The target is a Uma2 family endonuclease from Lachnospiraceae.

Target sequence: MGEGIYWQIVRRNIKGAPDFVLEVISPGTSKRDYVFKLQKYANAGVREYWIVAPYQKRVLVYFFESETEPAIYPIDADIPVHIMEGKLTIRMAYAAKWLE

Starting binder: MSNSLTLAIQILPNGELNFAAGASKGEPSEEAKKILRDIIRQLKEKYPDDFKEFVEDLEEAAEKEGNPAAIAFLKLFAPILPPGAALQ

Modelled complex:
Amino acid sequence: MGEGIYWQIVRRNIKGAPDFVLEVISPGTSKRDYVFKLQKYANAGVREYWIVAPYQKRVLVYFFESETEPAIYPIDADIPVHIMEGKLTIRMAYAAKWLE
Amino acid sequence: MSNSLTLAIQILPNGELNFAAGASKGEPSEEAKKILRDIIRQLKEKYPDDFKEFVEDLEEAAEKEGNPAAIAFLKLFAPILPPGAALQ
């Protein structure tokens, strides 16, 4: 499986897992696929993982560093990347405006 | 078959960001491509120096090693990349 935790070939000085992973899924992606990836990323050391599900019109946000429950946002929300402590907010309204 | 596009960020101790991008099996949907392109555009606008280094690394991997993931990423996101980032 060539999709490990991320593509190391992009930055040669990267060691270990990324801190943040965002995944945009296509229609028909099964719940079983989500559960497998959640376990893989958590075991690899990822701190925060987003599942952007445009056909379900939501973004699921998982916090692996704490016992915090996952958050669910509307697909058009402005969503802060929690581990970046206010430095980065992704404006999903702009990214999803064509889903009409 | 699961089709997804992935963006990853590693936060370095000095505050710099390492970007990585990838795709799982198969061709991602047009919806997924459009969403990720815009998210990457937002990151380029906010972190232009880190993004420039990311593109330079992609170009090097594509040119020197023929890296198929780097080639695919450059082609997929060519409309939002700096001039000269796309490969022929």

Every structure here is computed, and every effect on binding is a call based on how a prediction rates the interface, not a measurement.

## Round 1

The predicted annotation for p.Ser29Arg, p.Arg41Met and p.Asp57Ile together is affinity-neutral. Binder position 29, in a loop, trades a backbone hydrogen bond to target Ser26 for packing on Pro27, while position 41 hardly participates either way. Ile57, in the second helix, still packs on target Arg11 but cannot form the aspartate's salt bridge, so that pairing looks dispensable. The starting design remains the template.

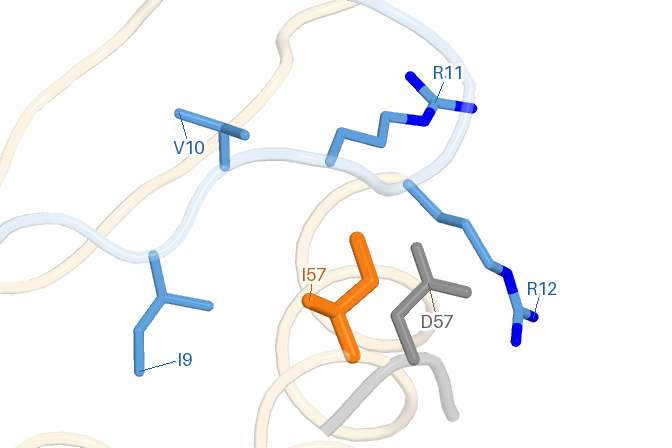
p.Asp57Ile near target Val10 and Arg11, with the old side chain gray, the new one orange and target residues blue. Dashes in these pictures mark polar contacts in a single prediction; some don't hold up in repeat predictions, and the text doesn't count them.

## Round 2

The p.Glu31Trp variant's predicted engagement with the target remains steady. In the binder's first helix, tryptophan packs on target Tyr55 and Leu99 as glutamate did, but drops the hydrogen bond to Tyr55. The larger ring finds no new partner, and the template stands.

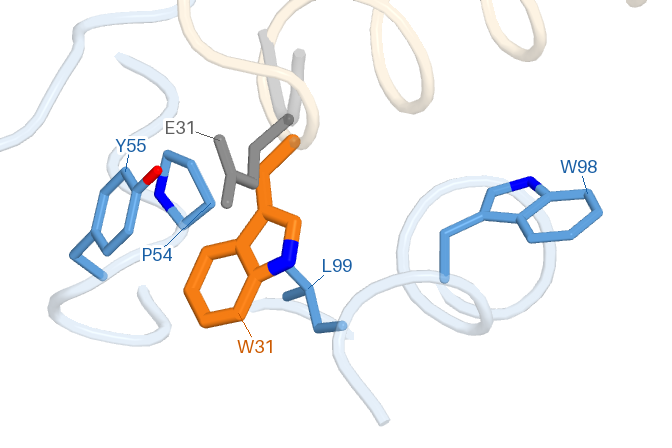
p.Glu31Trp with target Tyr55 and Leu99.

## Round 3

Per the model, p.Asn18Val probably enhances recognition of the target. On the binder's second strand, asparagine touched target Ile14 and hydrogen-bonded to Arg11; valine keeps only the Ile14 packing. The contacts alone don't explain the gain, though a β-branched, nonpolar residue plausibly suits both the strand and its isoleucine neighbour. This variant becomes the template.

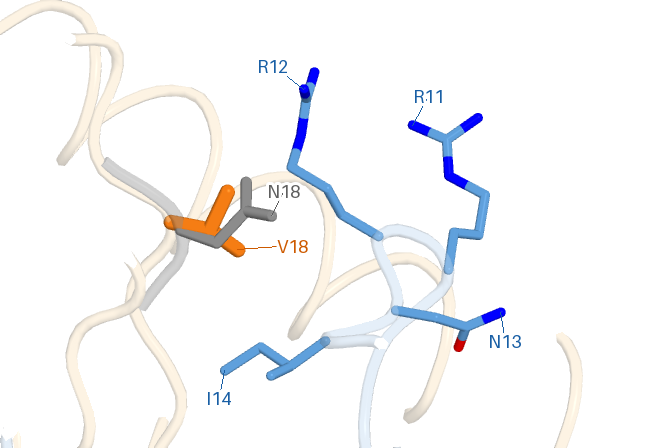
p.Asn18Val with target Arg11 and Ile14.

## Round 4

The expected outcome of p.Ser2Ala, p.Ala8Gln and p.Ala23Leu is no real change in binding. Ala2 settles against target Gly28 and Thr29. Gln8, on the binder's first strand, keeps target Pro18 and exchanges Trp7 for Ile9, while Leu23 gains a backbone hydrogen bond with the target's Gln8. Binder Glu53 loses a salt bridge to target Arg12. None of these swaps is kept.

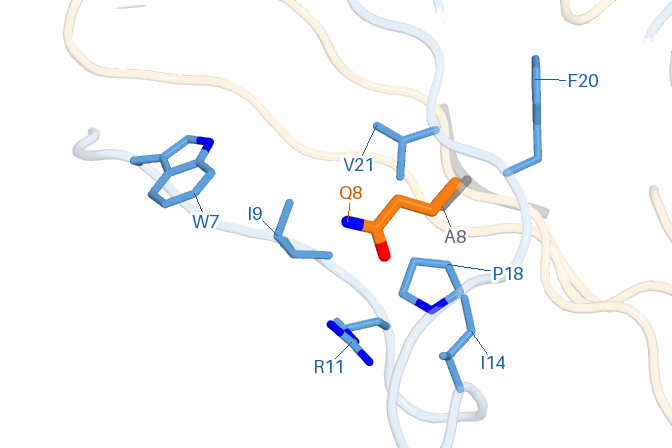
p.Ala8Gln with target Trp7, Ile9 and Pro18.

## Round 5

The computed annotation for p.Tyr47Lys is affinity-neutral. The tyrosine, just past the binder's first helix, hydrogen-bonded to the backbone of target Lys87; lysine makes no lasting contact. That bond seems expendable, though new contacts elsewhere with target Arg11 and Asn13 may compensate. The template keeps tyrosine.

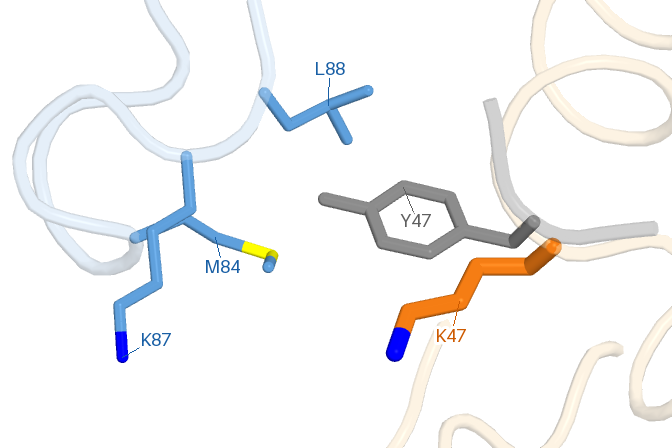
p.Tyr47Lys with target Lys87 and Leu88.

## Round 6

With p.Ile35Phe, predicted engagement holds steady. Isoleucine in the binder's first helix sits against target Val24, Pro54, Ala95 and Leu99. Phenylalanine retains these and reaches Val52, Ile75, Met92 and Ala96, while binder Asp38 loses its hydrogen bond to Ala95. This hydrophobic pocket apparently has room for a ring without rewarding it, so Ile35 stays.

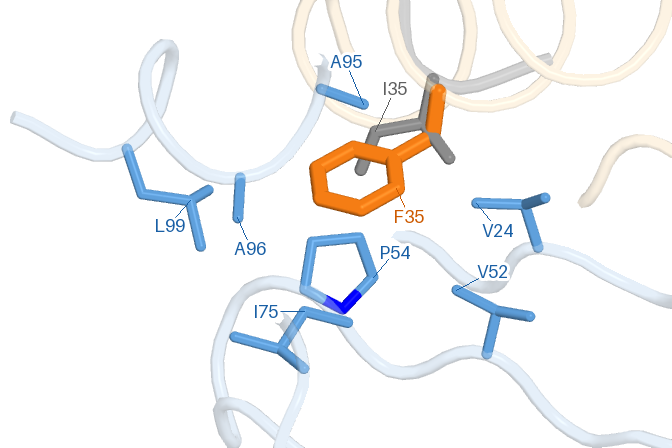
p.Ile35Phe among target Val24, Val52, Pro54 and Ala95.

## Round 7

Per the model, p.Ala8Glu, p.Asp57Asn and p.Ala69Leu together probably improve recognition. Binder Glu8 packs on target Ile9 and Pro18, much as glutamine did. Asn57 gives up the aspartate's contacts, including the Arg11 salt bridge. Leu69, in the third helix, reaches target Gln8 and Val10, where alanine only grazed Ile9.

Binder Ala21 and Ala23 also gain backbone hydrogen bonds with target Val10 and Gln8. That extra strand pairing may underlie the improvement, but no single swap can be credited. All three enter the template.

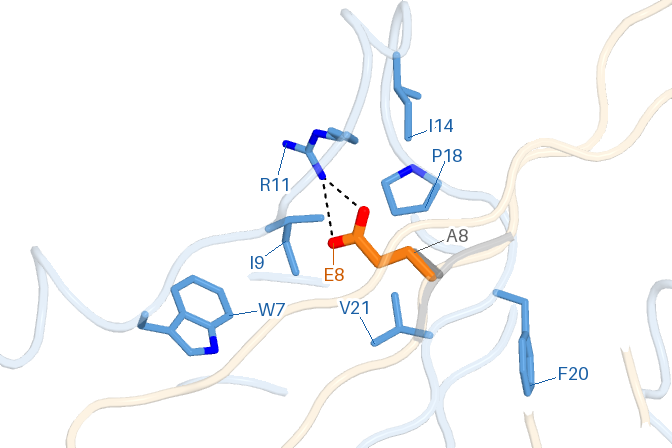
p.Ala8Glu with target Trp7, Ile9 and Pro18.

## Round 8

The predicted outcome of p.Ile11Lys is essentially unchanged binding. On the binder's first strand, lysine preserves the backbone hydrogen bond to target Asp19 and shifts its packing from Asp19 to Ile83 and Met84. It hydrogen-bonds to the Ile83 backbone but brings positive charge near target Arg47, which may cancel the benefit. Ile11 is retained.

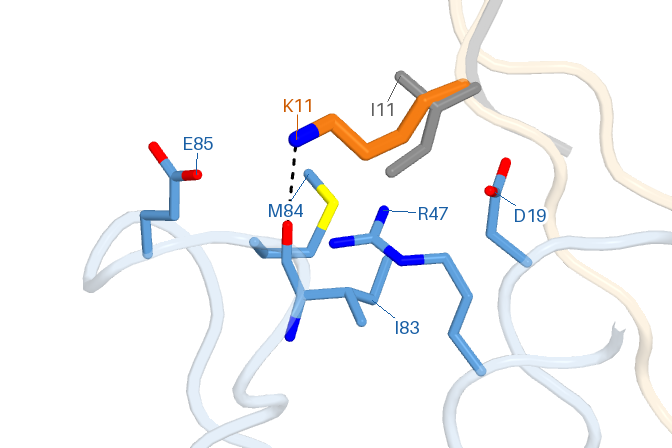
p.Ile11Lys with target Asp19, Arg47, Ile83 and Met84.

## Round 9

The modelled annotation for p.Ser4Thr is affinity-neutral. Early in the binder's first strand, threonine keeps serine's hydrogen bond to target Lys37 and packing on Ile25, but lets go of Glu23. Binder Thr6 picks up Glu23 instead, so the polar network seems merely rearranged. The template is unchanged.

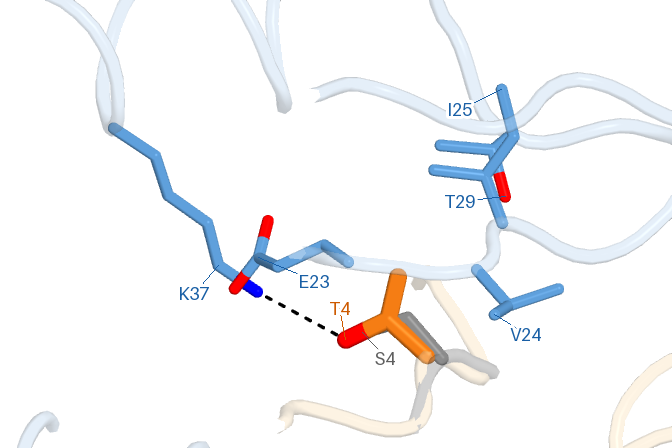
p.Ser4Thr with target Glu23, Ile25 and Lys37.

## Round 10

With p.Met1Glu, p.Lys34Met and p.Ala61Ile, engagement is predicted to stay level. The binder's first residue only brushes target Asp33 in either form. Met34 lies on target Trp98 as lysine did, suggesting that the aliphatic chain makes this contact regardless of charge. Ile61 adds packing on target Val10 without evident benefit, and the set is dropped.

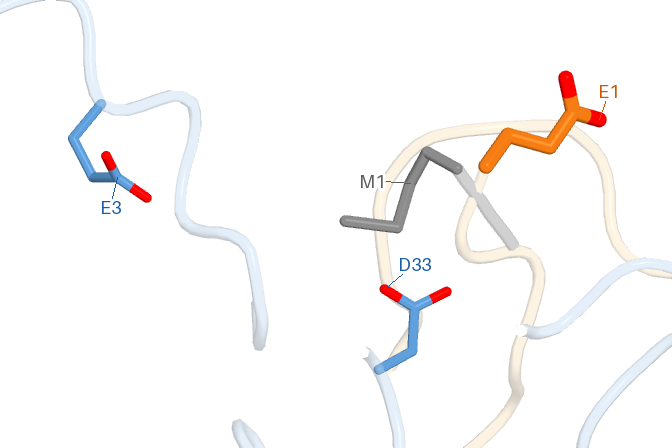
p.Met1Glu with target Glu3 and Asp33.

## Round 11

Per the model, p.Leu5Val, p.Lys25Gly and p.Leu69His probably leave recognition intact. Binder Val5 keeps its backbone pairing with target Val24 and adds packing there. Gly25 loses the packing on target Tyr6, His69 only skims target Gln8 and Val10, and binder Ala23 loses its backbone bond. This cautions against attributing round 7 to Leu69 alone, though Val5 could be compensating. The template stands.

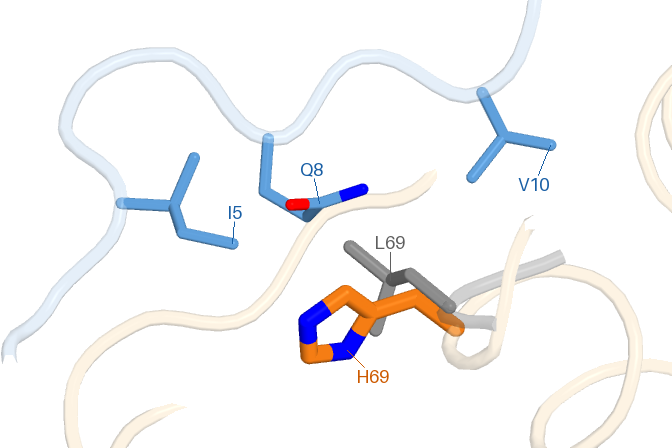
p.Leu69His with target Ile5, Gln8 and Val10.

## Round 12

The computed outcome of p.Ala21Val, p.Ile35Leu and p.Asp38Glu is no appreciable change in binding. Binder Val21 maintains the backbone pairing with target Val10, and Leu35 covers target Val24, Pro54 and Ala95 like isoleucine. The longer Glu38 extends from target Tyr94 to Ala95. These conservative swaps largely reproduce the interface and are not carried forward.

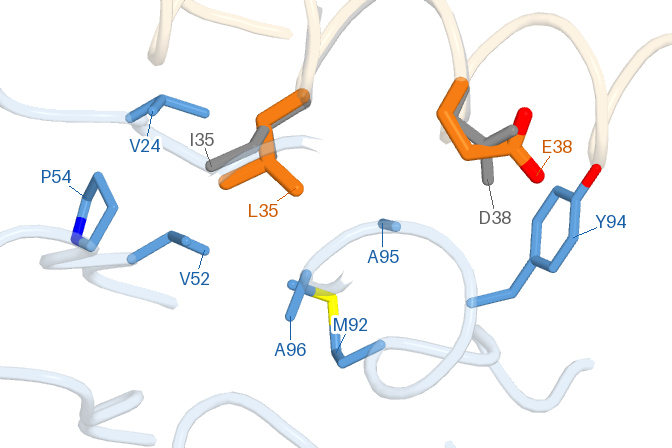
p.Ile35Leu and p.Asp38Glu with target Val24, Pro54, Tyr94 and Ala95.

## Round 13

Taken alone, p.Ala21Val is annotated as affinity-neutral in the prediction. This second-strand binder residue meets target Val10 through its backbone, which either side chain permits. Alanine stays.

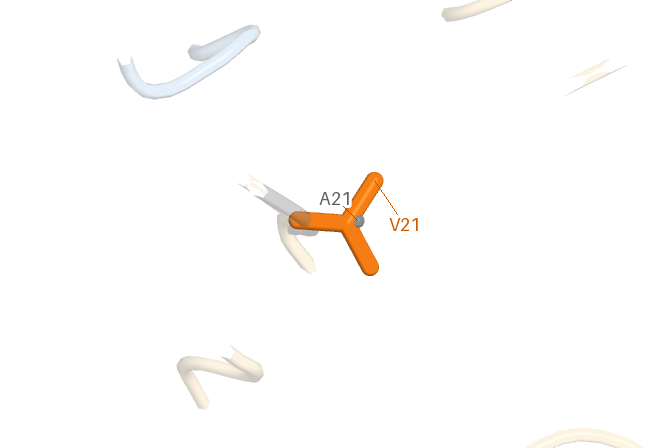
p.Ala21Val, with no target residue close enough to draw.

## Round 14

The variant carrying p.Ser2His, p.Lys25Glu and p.Asp38Glu likely keeps its predicted engagement. Binder His2 packs on target Asp33, which serine scarcely reached, Glu25 pulls away from target Tyr6, and Glu38 again adds Ala95. Binder Glu60 and Glu65 form salt bridges to target Arg12, but these presumably exposed pairs bring no net advantage. The template is retained.

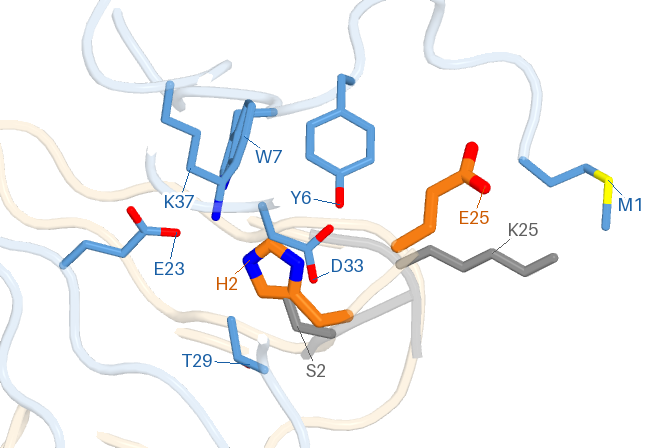
p.Ser2His and p.Lys25Glu with target Tyr6 and Asp33.

## Round 15

Per the model, p.Lys25Pro, p.Ser29Thr and p.Arg41Glu probably preserve recognition. Proline in the binder loop packs on target Tyr6 as lysine did. Thr29 loses the hydrogen bond to target Ser26, and Glu41 has no stable partner, while binder Glu45 gains a salt bridge to target Arg91. These positions look permissive, and the template stays.

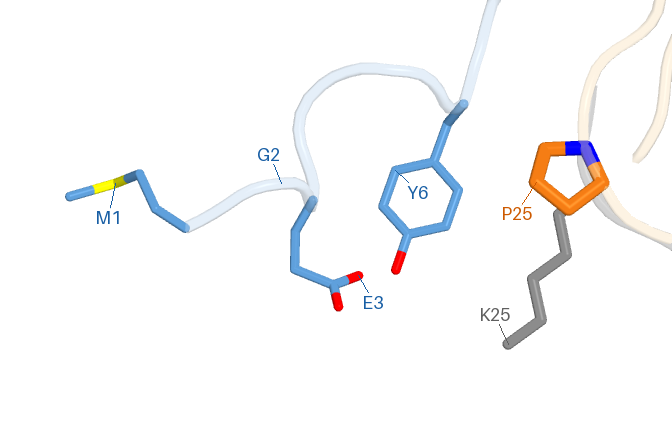
p.Lys25Pro with target Glu3 and Tyr6.

## Round 16

The predicted outcome of p.Gln10Leu, p.Ser29Asn and p.Lys46Ser is about the same binding. Binder Leu10 keeps the packing on target Ile14 and Pro18, but its nonpolar side chain cannot hydrogen-bond to the Lys15 backbone. Asn29 and Ser46 likewise surrender hydrogen bonds to target Ser26 and Lys87. None of these bonds seems essential, and no swap is adopted.

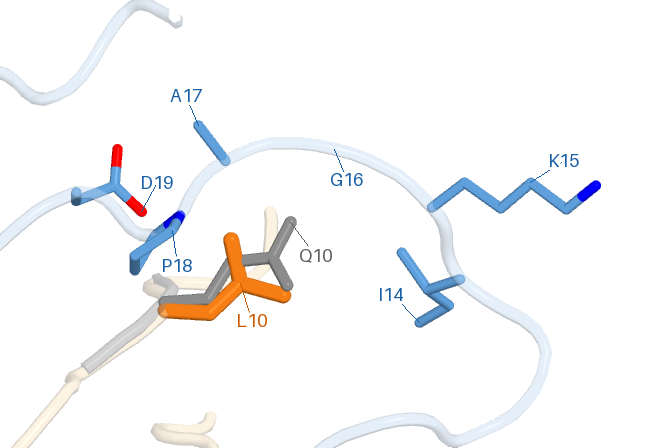
p.Gln10Leu with target Ile14, Lys15 and Pro18.

## Round 17

The predicted annotation for p.Leu7Glu, p.Ile11Lys and p.Lys46Gln is strongly affinity-reducing. The binder adopts a different pose: positions 7 and 11 lose their backbone hydrogen bonds to target Leu22 and Asp19, and position 46 bonds to the backbone of target Thr89 instead of Lys87.

Lys11 was tolerated alone and position 46 accepted serine, so suspicion falls on Glu7. A charge in the middle of this largely hydrophobic strand could disrupt its seating, although the swap is never tested alone. The set is discarded.

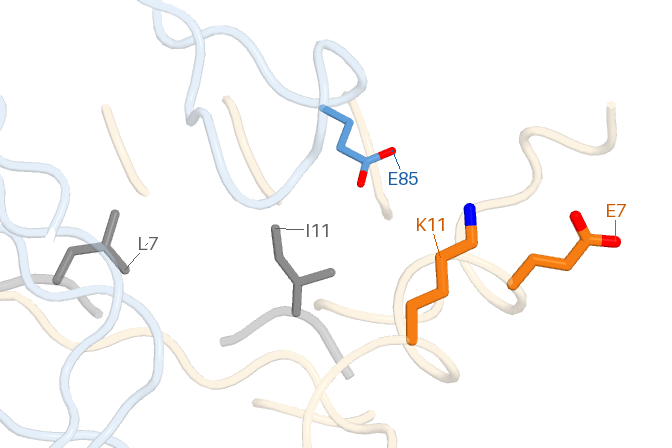
p.Ile11Lys and p.Leu7Glu, with the old binder laid onto the new pose and target Glu85 drawn.

## The final design

The best design is the round 7 template, carrying p.Ala8Glu, p.Asn18Val, p.Asp57Asn and p.Ala69Leu. It is predicted to bind better than the start, with a confidently modelled interface.

Final binder: MSNSLTLEIQILPNGELVFAAGASKGEPSEEAKKILRDIIRQLKEKYPDDFKEFVENLEEAAEKEGNPLAIAFLKLFAPILPPGAALQ

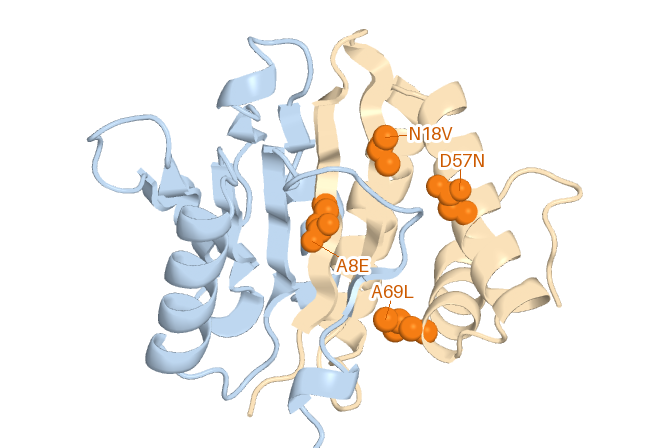
The final complex, with the target pale blue, the binder pale orange and side chains that differ from the start as orange spheres.

## What this target wants

The predictions favor strand pairing supported by nonpolar packing. Binder Leu5, Leu7 and Ile9 pair with target Val24, Leu22 and Phe20, while Ala21 and Ala23 pair with target Val10 and Gln8. Valine is preferred to asparagine at binder position 18, beside target Ile14. Glu8, Asn57 and Leu69 are supported as a set.

The binder's first helix supplies the other main surface, with Ala32, Ile35, Ile39 and Leu43 against a hydrophobic stretch that includes target Val24, Pro54, Ile90 and Leu88. Position 35 accepts isoleucine, leucine or phenylalanine; the others were not varied.

Binder positions 2, 25, 29 and 41 appear tolerant, and neither added bulk at 31 or 35 nor extra peripheral salt bridges improve predicted binding. The main thing to avoid is disturbing the first strand's pairing, with a charge at position 7 the likeliest hazard.